# Reshaping a minibinder against a lancelet perlucin-like protein

The target is a perlucin-like protein from the lancelet Branchiostoma, possibly one domain of it.

Target sequence: MRVFVAIAILAVMQRPVSGETPTDSSCVCSPAIYVDCVDKEGGETNTSVMYQLRAQLTLLQGTVESLRTQQEILIAEVSNLTAELRKEADPVEHVCPSGYVQFENRCFNFSTDKKTYTDARSACHAAGGRLAMPKDQLTNDFLVNEVWTRYISPYIAWFGLTDQVREGTWVWEDGTPLVGWSDWAPGEPDNYFNSDCAGWGSRSGLKWIDAESRINAYYVCEMRATAL

Starting binder, 81 residues: MRRRRRRFEENREELKRLIEELKRLAARGNPEVRRFYEAVKRKFDYFEDDDENIDFPVLMVDRIREALAKDGDEMVEFIRR

Structure prediction before any mutation:
């Protein structure tokens, strides 16, 4: 009897497999897991060792699932506490203009039309804001969820990040450099097409892609919420 | 609109042909050509059915044709740009 013990044990629980040993190989069969018999002569029987290993695997699987559940609970609690702390730290009520969606002290507008990057920037400025700047994962995740729910693939949605002034040096629309966290799709940005403007790509899993400024894309505008 | 759509379809078909040629060149094992092919394929996939970007196939066709017109090291130097 052979035992296959691998990182994919959970995937194997629904599909039986087989295995091997260093000196002598044999198999122990189970409905979902095969246990290879021990190569030791004159010692414990292969069957006894395999039952012990199977019992230990079962306990380990239970422990892993319990830890996963505890992790999920802790993540939820941290999220709740973070939300409560954020409200207490900023008690001033904020409002957004009609047509804008609020996130923290910021207001976002998700376009219903497509524009080139330059025209999108101009439209945001005319509305009193600028192209959105997802500088951290929390803001980016909020915006991605909104973009996902509003638009039907294929599309790009512009946000306010370019390397138009200096190739390879990405700068936000407020003039600050891209530093630290980013959400570029694998292989992006690339340098093959003079693609100087950033957006979320529906076919990149809404990761960041660079695109040529004349591409027509949806766009997201941002302004600061008004304190009451 | 009907004339622009016909032109769009023609350029898209030409782009598909050029991508297949680039795929064959990339299969020869040069890592720079393979990276260029992968970037071209990604950009094509982003816009394949986006009828509102009717100029996109032309932009791609021109860049790929220019690369394919070069031989060996010249092509590699061009695509690094």
């Amino acid at each position: 009897m052979r035992v296959f013990v691998a990182i994919a044990i959970l995937a194997v629980m629904q599909r039986p497999v087989s295995g091997e040993t260093p000196t002598d190989s044999s198999c122990v069969c189970s409905p979902a897991i095969y246990v290879d018999c021990v190569d030791k002569e004159g010692g414990e029987t292969n069957t006894s060792v395999m039952y012990q290993l199977r019992a230990q695997l079962t306990l380990l699987q239970g422990t892993v699932e319990s830890l996963r559940t505890q992790q999920e609970i802790l993540i939820a609690e941290v999220s709740n506490l973070t939300a409560e702390l954020r409200k207490e730290a900023d008690p001033v009520e904020h409002v957004c203009p009609s047509g804008y969606v609020q996130f923290e002290n910021r207001c976002f507008n998700f376009s219903t039309d497509k524009k080139t990057y330059t025209d999108a920037r101009s439209a945001c400025h005319a509305a009193g804001g600028r192209l959105a700047m997802p500088k951290d994962q929390l803001t980016n995740d909020f915006l991605v969820n909104e973009v996902w729910t509003r638009y039907i693939s294929p599309y790009i949605a512009w946000f306010g990040l370019t390397d138009q002034v200096r190739e390879g040096t990405w700068v936000w629309e407020d003039g600050t450099p891209l530093v630290g966290w980013s959400d570029w799709a694998p292989g992006e940005p690339d340098n093959y097409f003079n693609s100087d403007c950033a957006g979320w790509g529906s076919r990149s899993g809404l990761k960041w892609i660079d695109a040529e400024s004349r591409i027509n894309a949806y766009y997201v505008c941002e302004m600061r919420a008004t304190a009451l | 609109m009907r004339r622009r759509r016909r032109r769009f379809e023609e350029n898209r078909e030409e782009l598909k042909r050029l991508i297949e040629e680039l795929k064959r060149l990339a299969a020869r094992g040069n890592p720079e050509v393979r990276r260029f092919y992968e970037a071209v394929k990604r950009k094509f996939d982003y816009f394949e059915d986006d009828d509102e970007n009717i100029d996109f196939p032309v932009l791609m066709v021109d860049r790929i044709r220019e690369a394919l017109a070069k031989d060996g090291d010249e092509m590699v130097e061009f695509i690094r740009r």

The target's site is mostly loops, with aromatic Tyr192 and Phe193, aliphatic Ile156, Ile209 and Ile215, and charges including Lys114, Glu188, Asp190 and Arg203. Every structure and binding effect here is inferred by computation, not observed. Each round makes its swaps in the parent sequence, the best binder so far.

## Valine 40 to serine, glutamate 48 to tyrosine

The binder's Val40 rests against the target's Phe193, and Glu48 grazes target Arg203. What happens when one shrinks and the other turns aromatic?

The result is a predicted gain, and both swaps stay. Ser40 still meets Phe193, now joined by binder Ile64, while Tyr48 lies against Arg203. A ring suits arginine's flat charged group, which may offset a lost salt bridge from binder Asp50 to target Lys114.

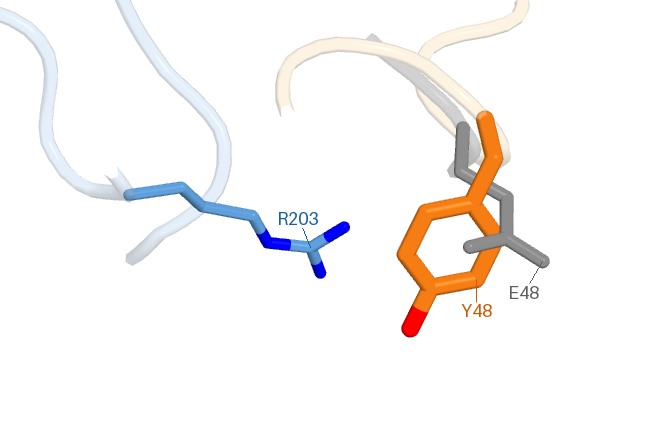
Glutamate 48 to tyrosine beside Arg203, with the old side chain gray, the new one orange and the target blue. Here and below, any dashes link polar atoms that lie close in one sampled model; the text goes by what most predictions agree on, which may be fewer bonds.

## Isoleucine 54 to leucine, leucine 59 to phenylalanine, arginine 63 to lysine

In the binder's third helix, Ile54 has no lasting contact, Leu59 touches target Glu212, and Arg63 meets target Phe193 and hydrogen-bonds to Tyr192's backbone. Do conservative swaps matter here?

Together they bring a predicted gain and enter the parent sequence. Leu54 stays uninvolved, Lys63 keeps the old contacts, and Phe59 reaches target Arg214, perhaps offering it a broader surface. Binder Glu32 and Arg35 also engage Tyr192.

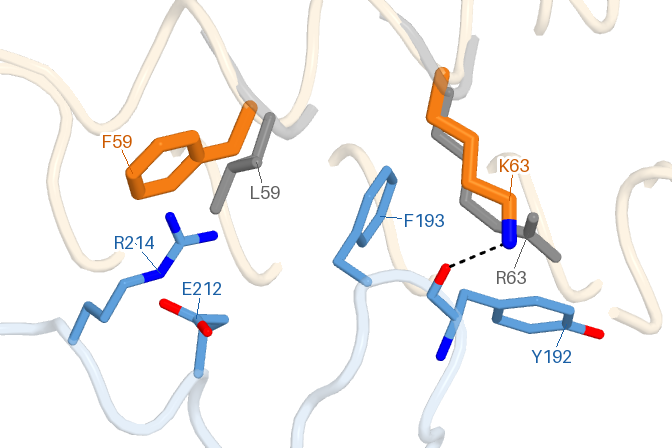
Arginine 63 to lysine and leucine 59 to phenylalanine, with target Tyr192, Phe193, Glu212 and Arg214.

## Tyrosine 46 to serine, glutamate 52 to glutamine, isoleucine 79 to alanine

Binder Tyr46 hydrogen-bonds to target Glu188 and contacts Arg203, Ser204 and Ile209. Glu52 meets the target's Lys114 and Asn216, while Ile79 brushes its Tyr192. Can the binder spare the bulk and charge?

The predicted loss is large, with no reliable pose. Removing the well-connected ring is a plausible cause, though not an isolated one.

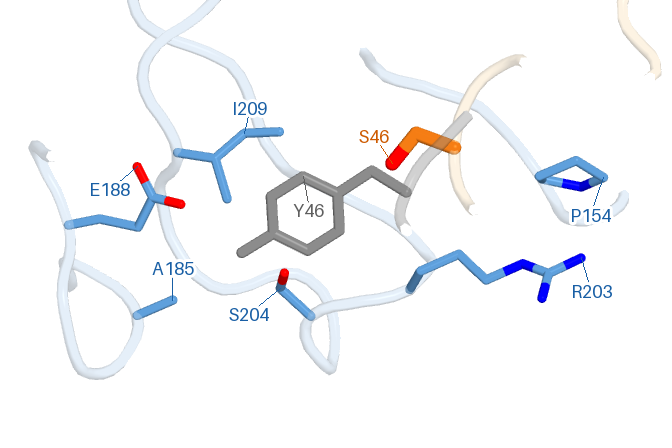
Tyrosine 46 to serine near target Glu188, Arg203, Ser204 and Ile209.

## Arginine 42 to glutamate, lysine 43 to tyrosine, valine 76 to glutamate, arginine 81 to glutamine

On the binder's second helix, Arg42 and Lys43 both form salt bridges with target Glu188 and Asp190, and Lys43 adds Asp210. Val76 and Arg81 make no regular contact. What follows from giving up those bridges?

A predicted gain follows, and all four swaps are kept. Glu42 pairs with target Arg203, as does binder Asp45. Tyr43 lies against target Phe193 and hydrogen-bonds to Ser195 and Glu212's backbone. Glu76 remains uninvolved, and Gln81 skims target Asn191 and Asn194. Exposed salt bridges compete with water, so a ring that both packs and bonds may be worth more.

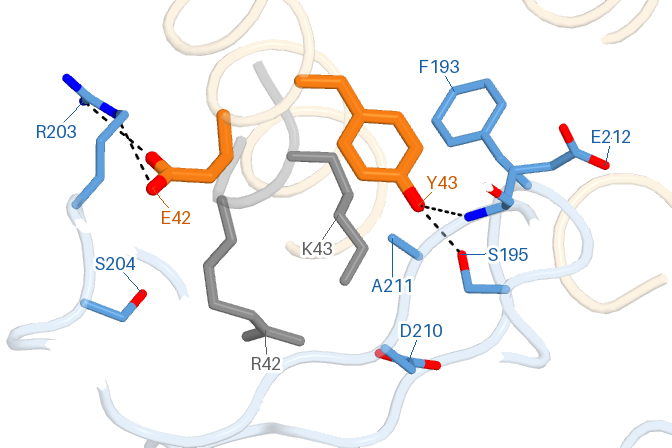
Lysine 43 to tyrosine and arginine 42 to glutamate, with target Phe193, Ser195, Arg203 and Glu212.

## Glutamate 42 to aspartate, aspartate 50 to serine, glutamine 81 to phenylalanine

Binder Glu42 bridges to target Arg203, Asp50 is again paired with target Lys114, and Gln81 is peripheral. Can one acid be shortened and another removed?

This round gives a large predicted loss and no trustworthy placement. Aspartate may reach Arg203 poorly, and serine cannot form a salt bridge.

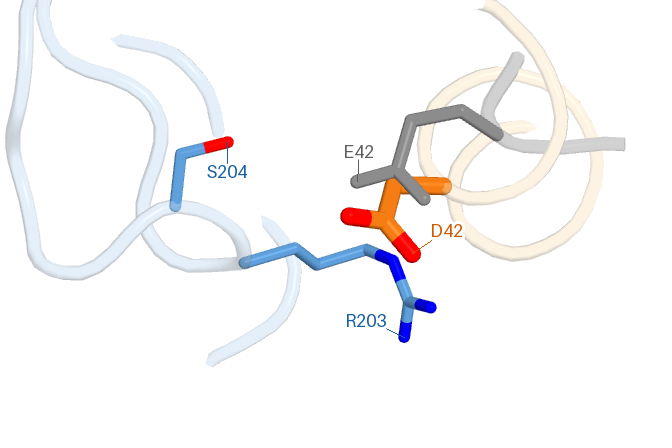
Glutamate 42 to aspartate, overlaid on the parent's pose beside target Arg203 and Ser204.

## Arginine 35 to lysine, glutamate 42 to arginine, glutamine 81 to arginine

Binder Arg35 leans on target Tyr192, Glu42 holds target Arg203, and Gln81 hardly touches anything. How do two restored arginines and a lysine fare?

They produce a predicted loss. Lys35 keeps Tyr192, Arg81 makes no lasting contact, and Arg42 returns to target Glu188 and Asp190. With Tyr43 present, pairing with Arg203 may be the better arrangement.

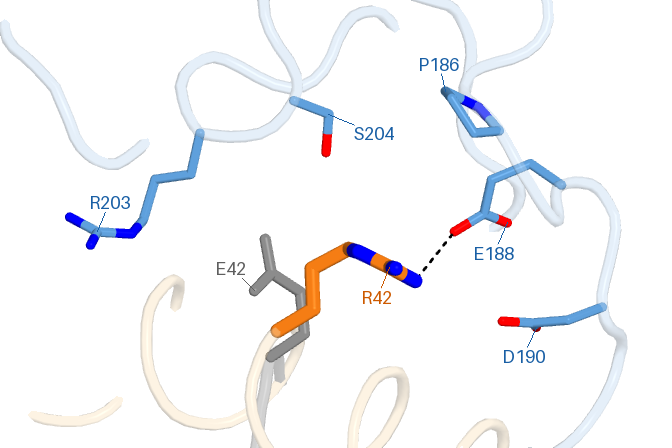
Glutamate 42 to arginine among target Glu188, Asp190 and Arg203.

## Glutamate 42 to aspartate, tyrosine 46 to isoleucine, glutamate 52 to methionine

Binder Tyr46 now nestles among target Pro154, Tyr155, Ile156, Gly201, Arg203 and Ile209, bonding to the backbone of Ser202 and Arg203. Glu42 pairs with Arg203, and Glu52 meets target Lys114 and Asn216. Will a shorter acid and two nonpolar side chains serve?

No dependable complex emerges, a large predicted loss. Both variants carrying Asp42 have lost their pose, which casts suspicion on it without proving anything.

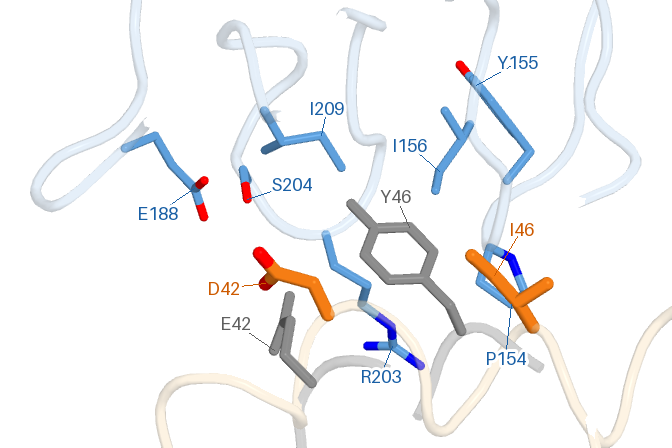
Tyrosine 46 to isoleucine and glutamate 42 to aspartate, near target Pro154, Ile156, Arg203 and Ile209.

## Arginine 35 to glycine, proline 57 to leucine, lysine 70 to leucine

Of these binder residues, only Arg35 regularly touches the target, at Tyr192. Do swaps on the fringe register?

They do, as a predicted gain, and are carried forward. Gly35 only grazes Tyr192 and neither leucine engages the target, but binder Phe56 picks up target Glu212 and Arg214. Proline lacks a backbone NH, so replacing it may steady the third helix.

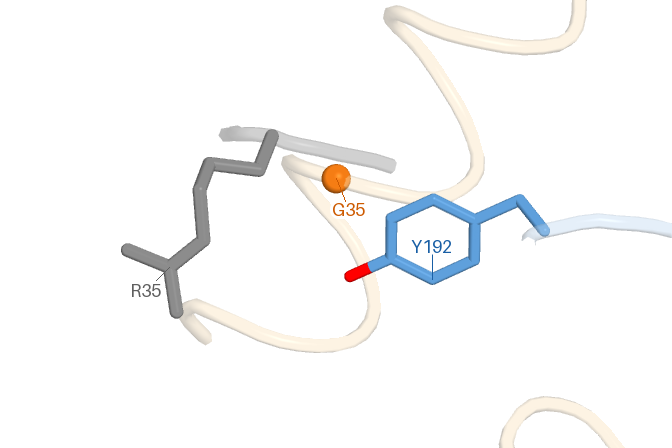
Arginine 35 to glycine beside target Tyr192.

## Glutamate 42 to glutamine, tyrosine 43 to phenylalanine, glutamate 52 to serine

Binder Glu42 and Glu52 bridge to target Arg203 and Lys114, while Tyr43 bonds to target Ser195 and Glu212. Are two charges and a hydroxyl dispensable?

Removing them together causes a large predicted loss, leaving the pose uncertain. Several polar links presumably disappear at once.

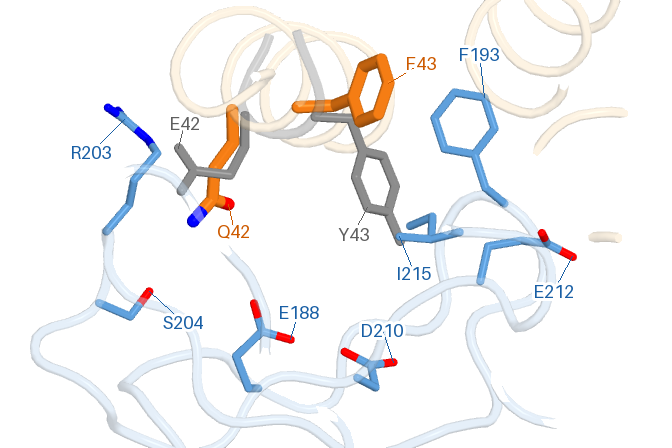
Tyrosine 43 to phenylalanine and glutamate 42 to glutamine, overlaid on the parent's pose near target Phe193, Arg203 and Glu212.

## Alanine 39 to tyrosine, asparagine 53 to threonine, phenylalanine 59 to aspartate

Binder Ala39 sits against target Tyr192 and Phe193, Asn53 bonds to target Asn216's backbone, and Phe59 covers target Phe193, Glu212 and Arg214. Can the interface gain a ring in one place and shed one in another?

The model finds no convincing pose, and the predicted loss is large. Tyr39 may crowd the target's rings, while Asp59 would put an acid near Glu212.

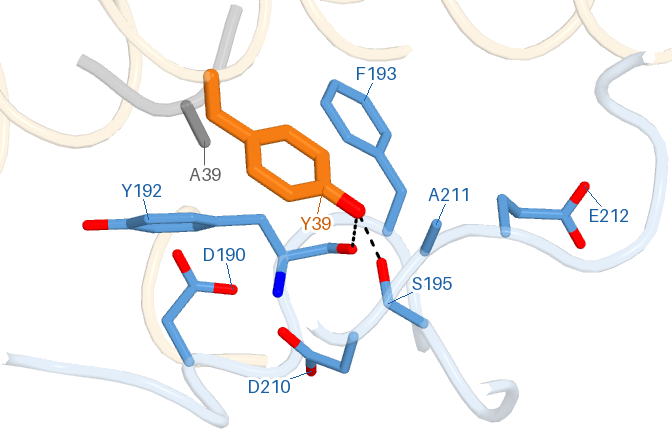
Alanine 39 to tyrosine near target Tyr192 and Phe193.

## Glutamate 32 to serine, phenylalanine 47 to tyrosine, glutamate 52 to lysine

Binder Glu32 brushes target Tyr192, Phe47 contacts target Ile156 and Ile215, and Glu52 pairs with target Lys114. What do new hydroxyls and a reversed charge do?

They give a large predicted loss. Most contacts survive, but the bridge to Lys114 goes. Lys52 may repel that lysine, and Tyr47's hydroxyl may sit poorly among isoleucines.

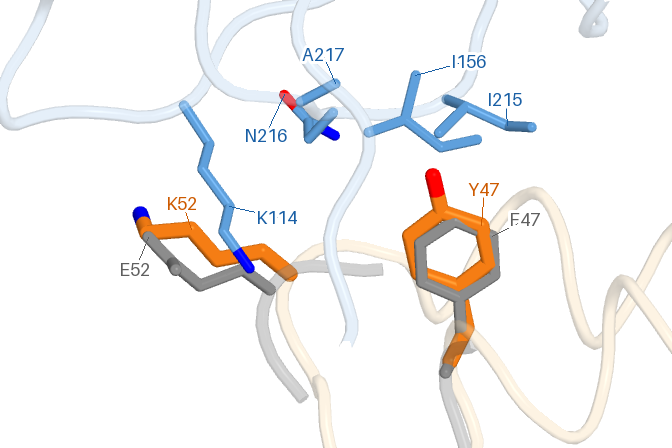
Phenylalanine 47 to tyrosine and glutamate 52 to lysine, with target Lys114, Ile156, Ile215 and Asn216.

## Phenylalanine 36 to tyrosine, tyrosine 43 to tryptophan, tyrosine 46 to isoleucine

Binder Phe36 touches target Tyr192 and Phe193, Tyr43 lies against target Phe193 and Ile215, and Tyr46 fills the hollow by target Ile156 and Ile209. Can their bulk be redistributed?

Predicted binding is essentially unchanged, so the parent sequence stands. Tyr36 keeps both partners, and Ile46 retains only target Tyr155 and Arg203. Trp43 forfeits the hydrogen bonds but reaches Ile156 and Ile209, apparently covering what Tyr46 vacates.

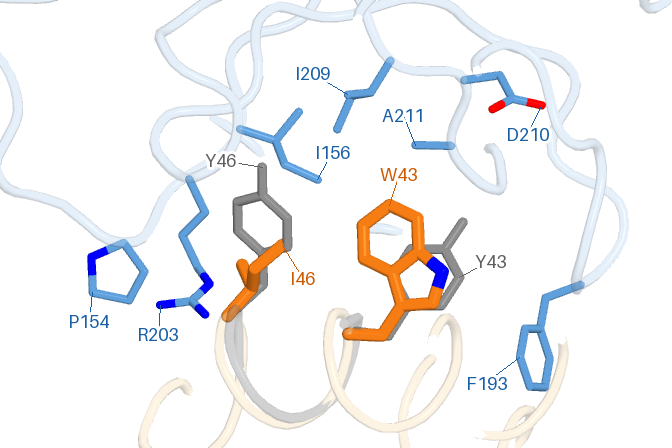
Tyrosine 43 to tryptophan and tyrosine 46 to isoleucine, around target Ile156, Phe193, Arg203 and Ile209.

## Tyrosine 46 to alanine, tyrosine 48 to threonine

Binder Tyr46 occupies that hollow, while Tyr48 now only skims target Pro154. Can both rings go?

A large predicted loss results, without a credible pose. Alanine probably leaves the hollow empty, with no enlarged neighbor to compensate.

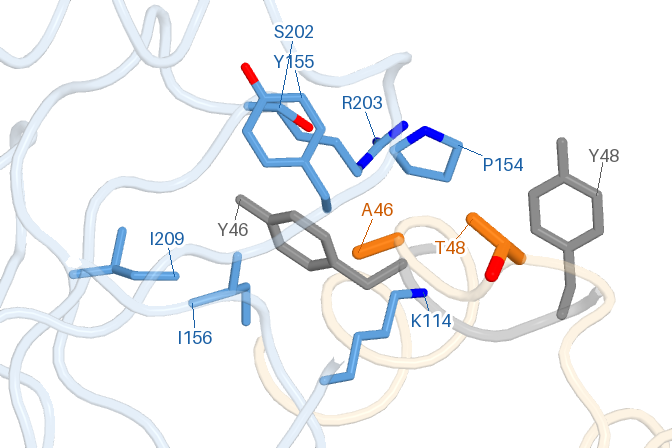
Tyrosine 46 to alanine and tyrosine 48 to threonine, overlaid on the parent's pose near target Pro154, Ile156, Arg203 and Ile209.

## Aspartate 50 to tyrosine, phenylalanine 59 to methionine

Binder Asp50 pairs with target Lys114, and Phe59 spans target Phe193, Glu212 and Arg214. Will a ring replace the acid, and a flexible chain the ring?

The pose becomes unreliable, with a large predicted loss. Earlier designs managed with leucine at 59, so losing the acid may matter more.

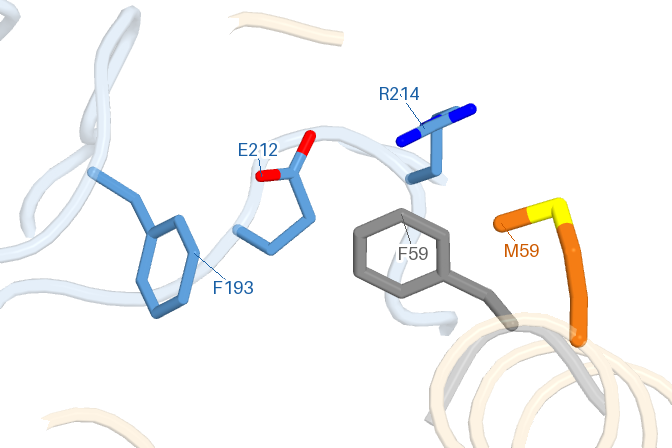
Phenylalanine 59 to methionine beside target Phe193, Glu212 and Arg214.

## Lysine 23 to glutamate, tyrosine 48 to lysine, lysine 63 to glutamine

Binder Lys23 lies off the interface, Tyr48 grazes target Pro154, and Lys63 touches target Phe193. Does rearranging these charges matter?

It yields a predicted gain and a new parent sequence. Gln63 keeps Phe193, while Glu23 and Lys48 make no persistent contact. The contacts do not explain the gain, but Tyr48 appears expendable.

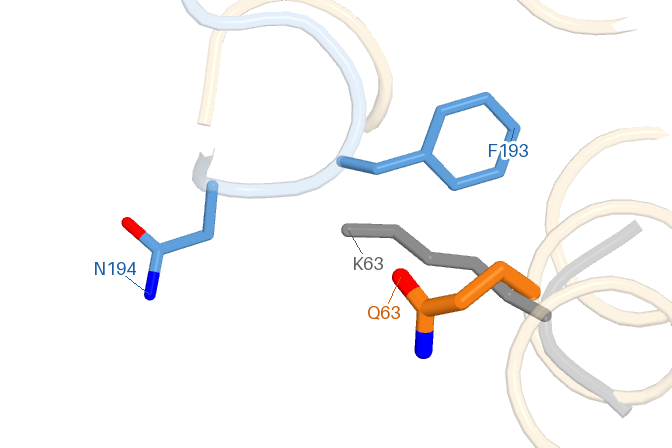
Lysine 63 to glutamine near target Phe193 and Asn194.

## Glutamate 32 to arginine, glycine 35 to aspartate, glutamate 52 to threonine

Binder Glu32 and Gly35 skim target Tyr192, and Glu52 now bonds only through its backbone, to target Asn216. How sensitive are these edges?

The swaps amount to a predicted loss. Arg32 and Thr52 keep the old contacts, and Asp35 settles against Tyr192. However, binder Tyr43 and Phe59 lose target Glu212, and Ile64 loses target Phe193, suggesting a looser fit.

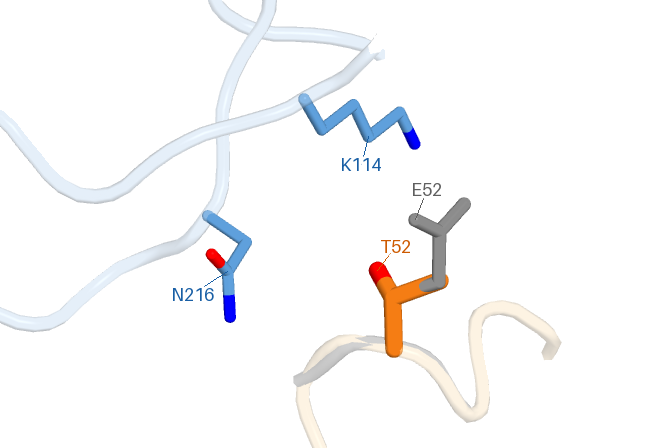
Glutamate 52 to threonine near target Lys114 and Asn216.

## What this target wants

The best design is the parent sequence that introduced Glu23, Lys48 and Gln63. It shows a large predicted gain over the start, with a confidently modelled interface.

Final binder: MRRRRRRFEENREELKRLIEELERLAARGNPEVRGFYEASKEYFDYFKDDDENLDFLVFMVDQIREALALDGDEMEEFIRQ

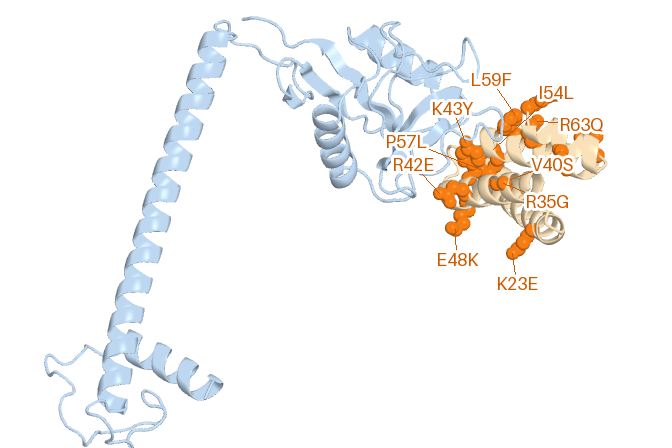
The final complex, target pale blue and binder pale orange, with side chains that differ from the start as orange spheres.

Swaps always came in groups, so individual preferences remain inferences. The predictions favor an aromatic core on the binder's second helix: Phe36 against target Tyr192 and Phe193, Tyr43 packing and hydrogen-bonding near Phe193 and Ser195, Tyr46 in the hollow by Ile156 and Ile209, and Phe47 against Ile156 and Ile215. From the third helix, Phe56 and Phe59 cover target Glu212 and Arg214, while Met60, Gln63 and Ile64 surround Phe193.

Around that core, they favor binder Glu42 and Asp45 facing target Arg203, Asp50 facing target Lys114, and Glu52 and Asn53 bonding to target Asn216. Every variant that replaced Asp50 or Glu52 showed a predicted loss. The predictions also argue against shortening or neutralizing Glu42, enlarging Ala39, and shrinking Tyr46 unless a neighbor fills its space.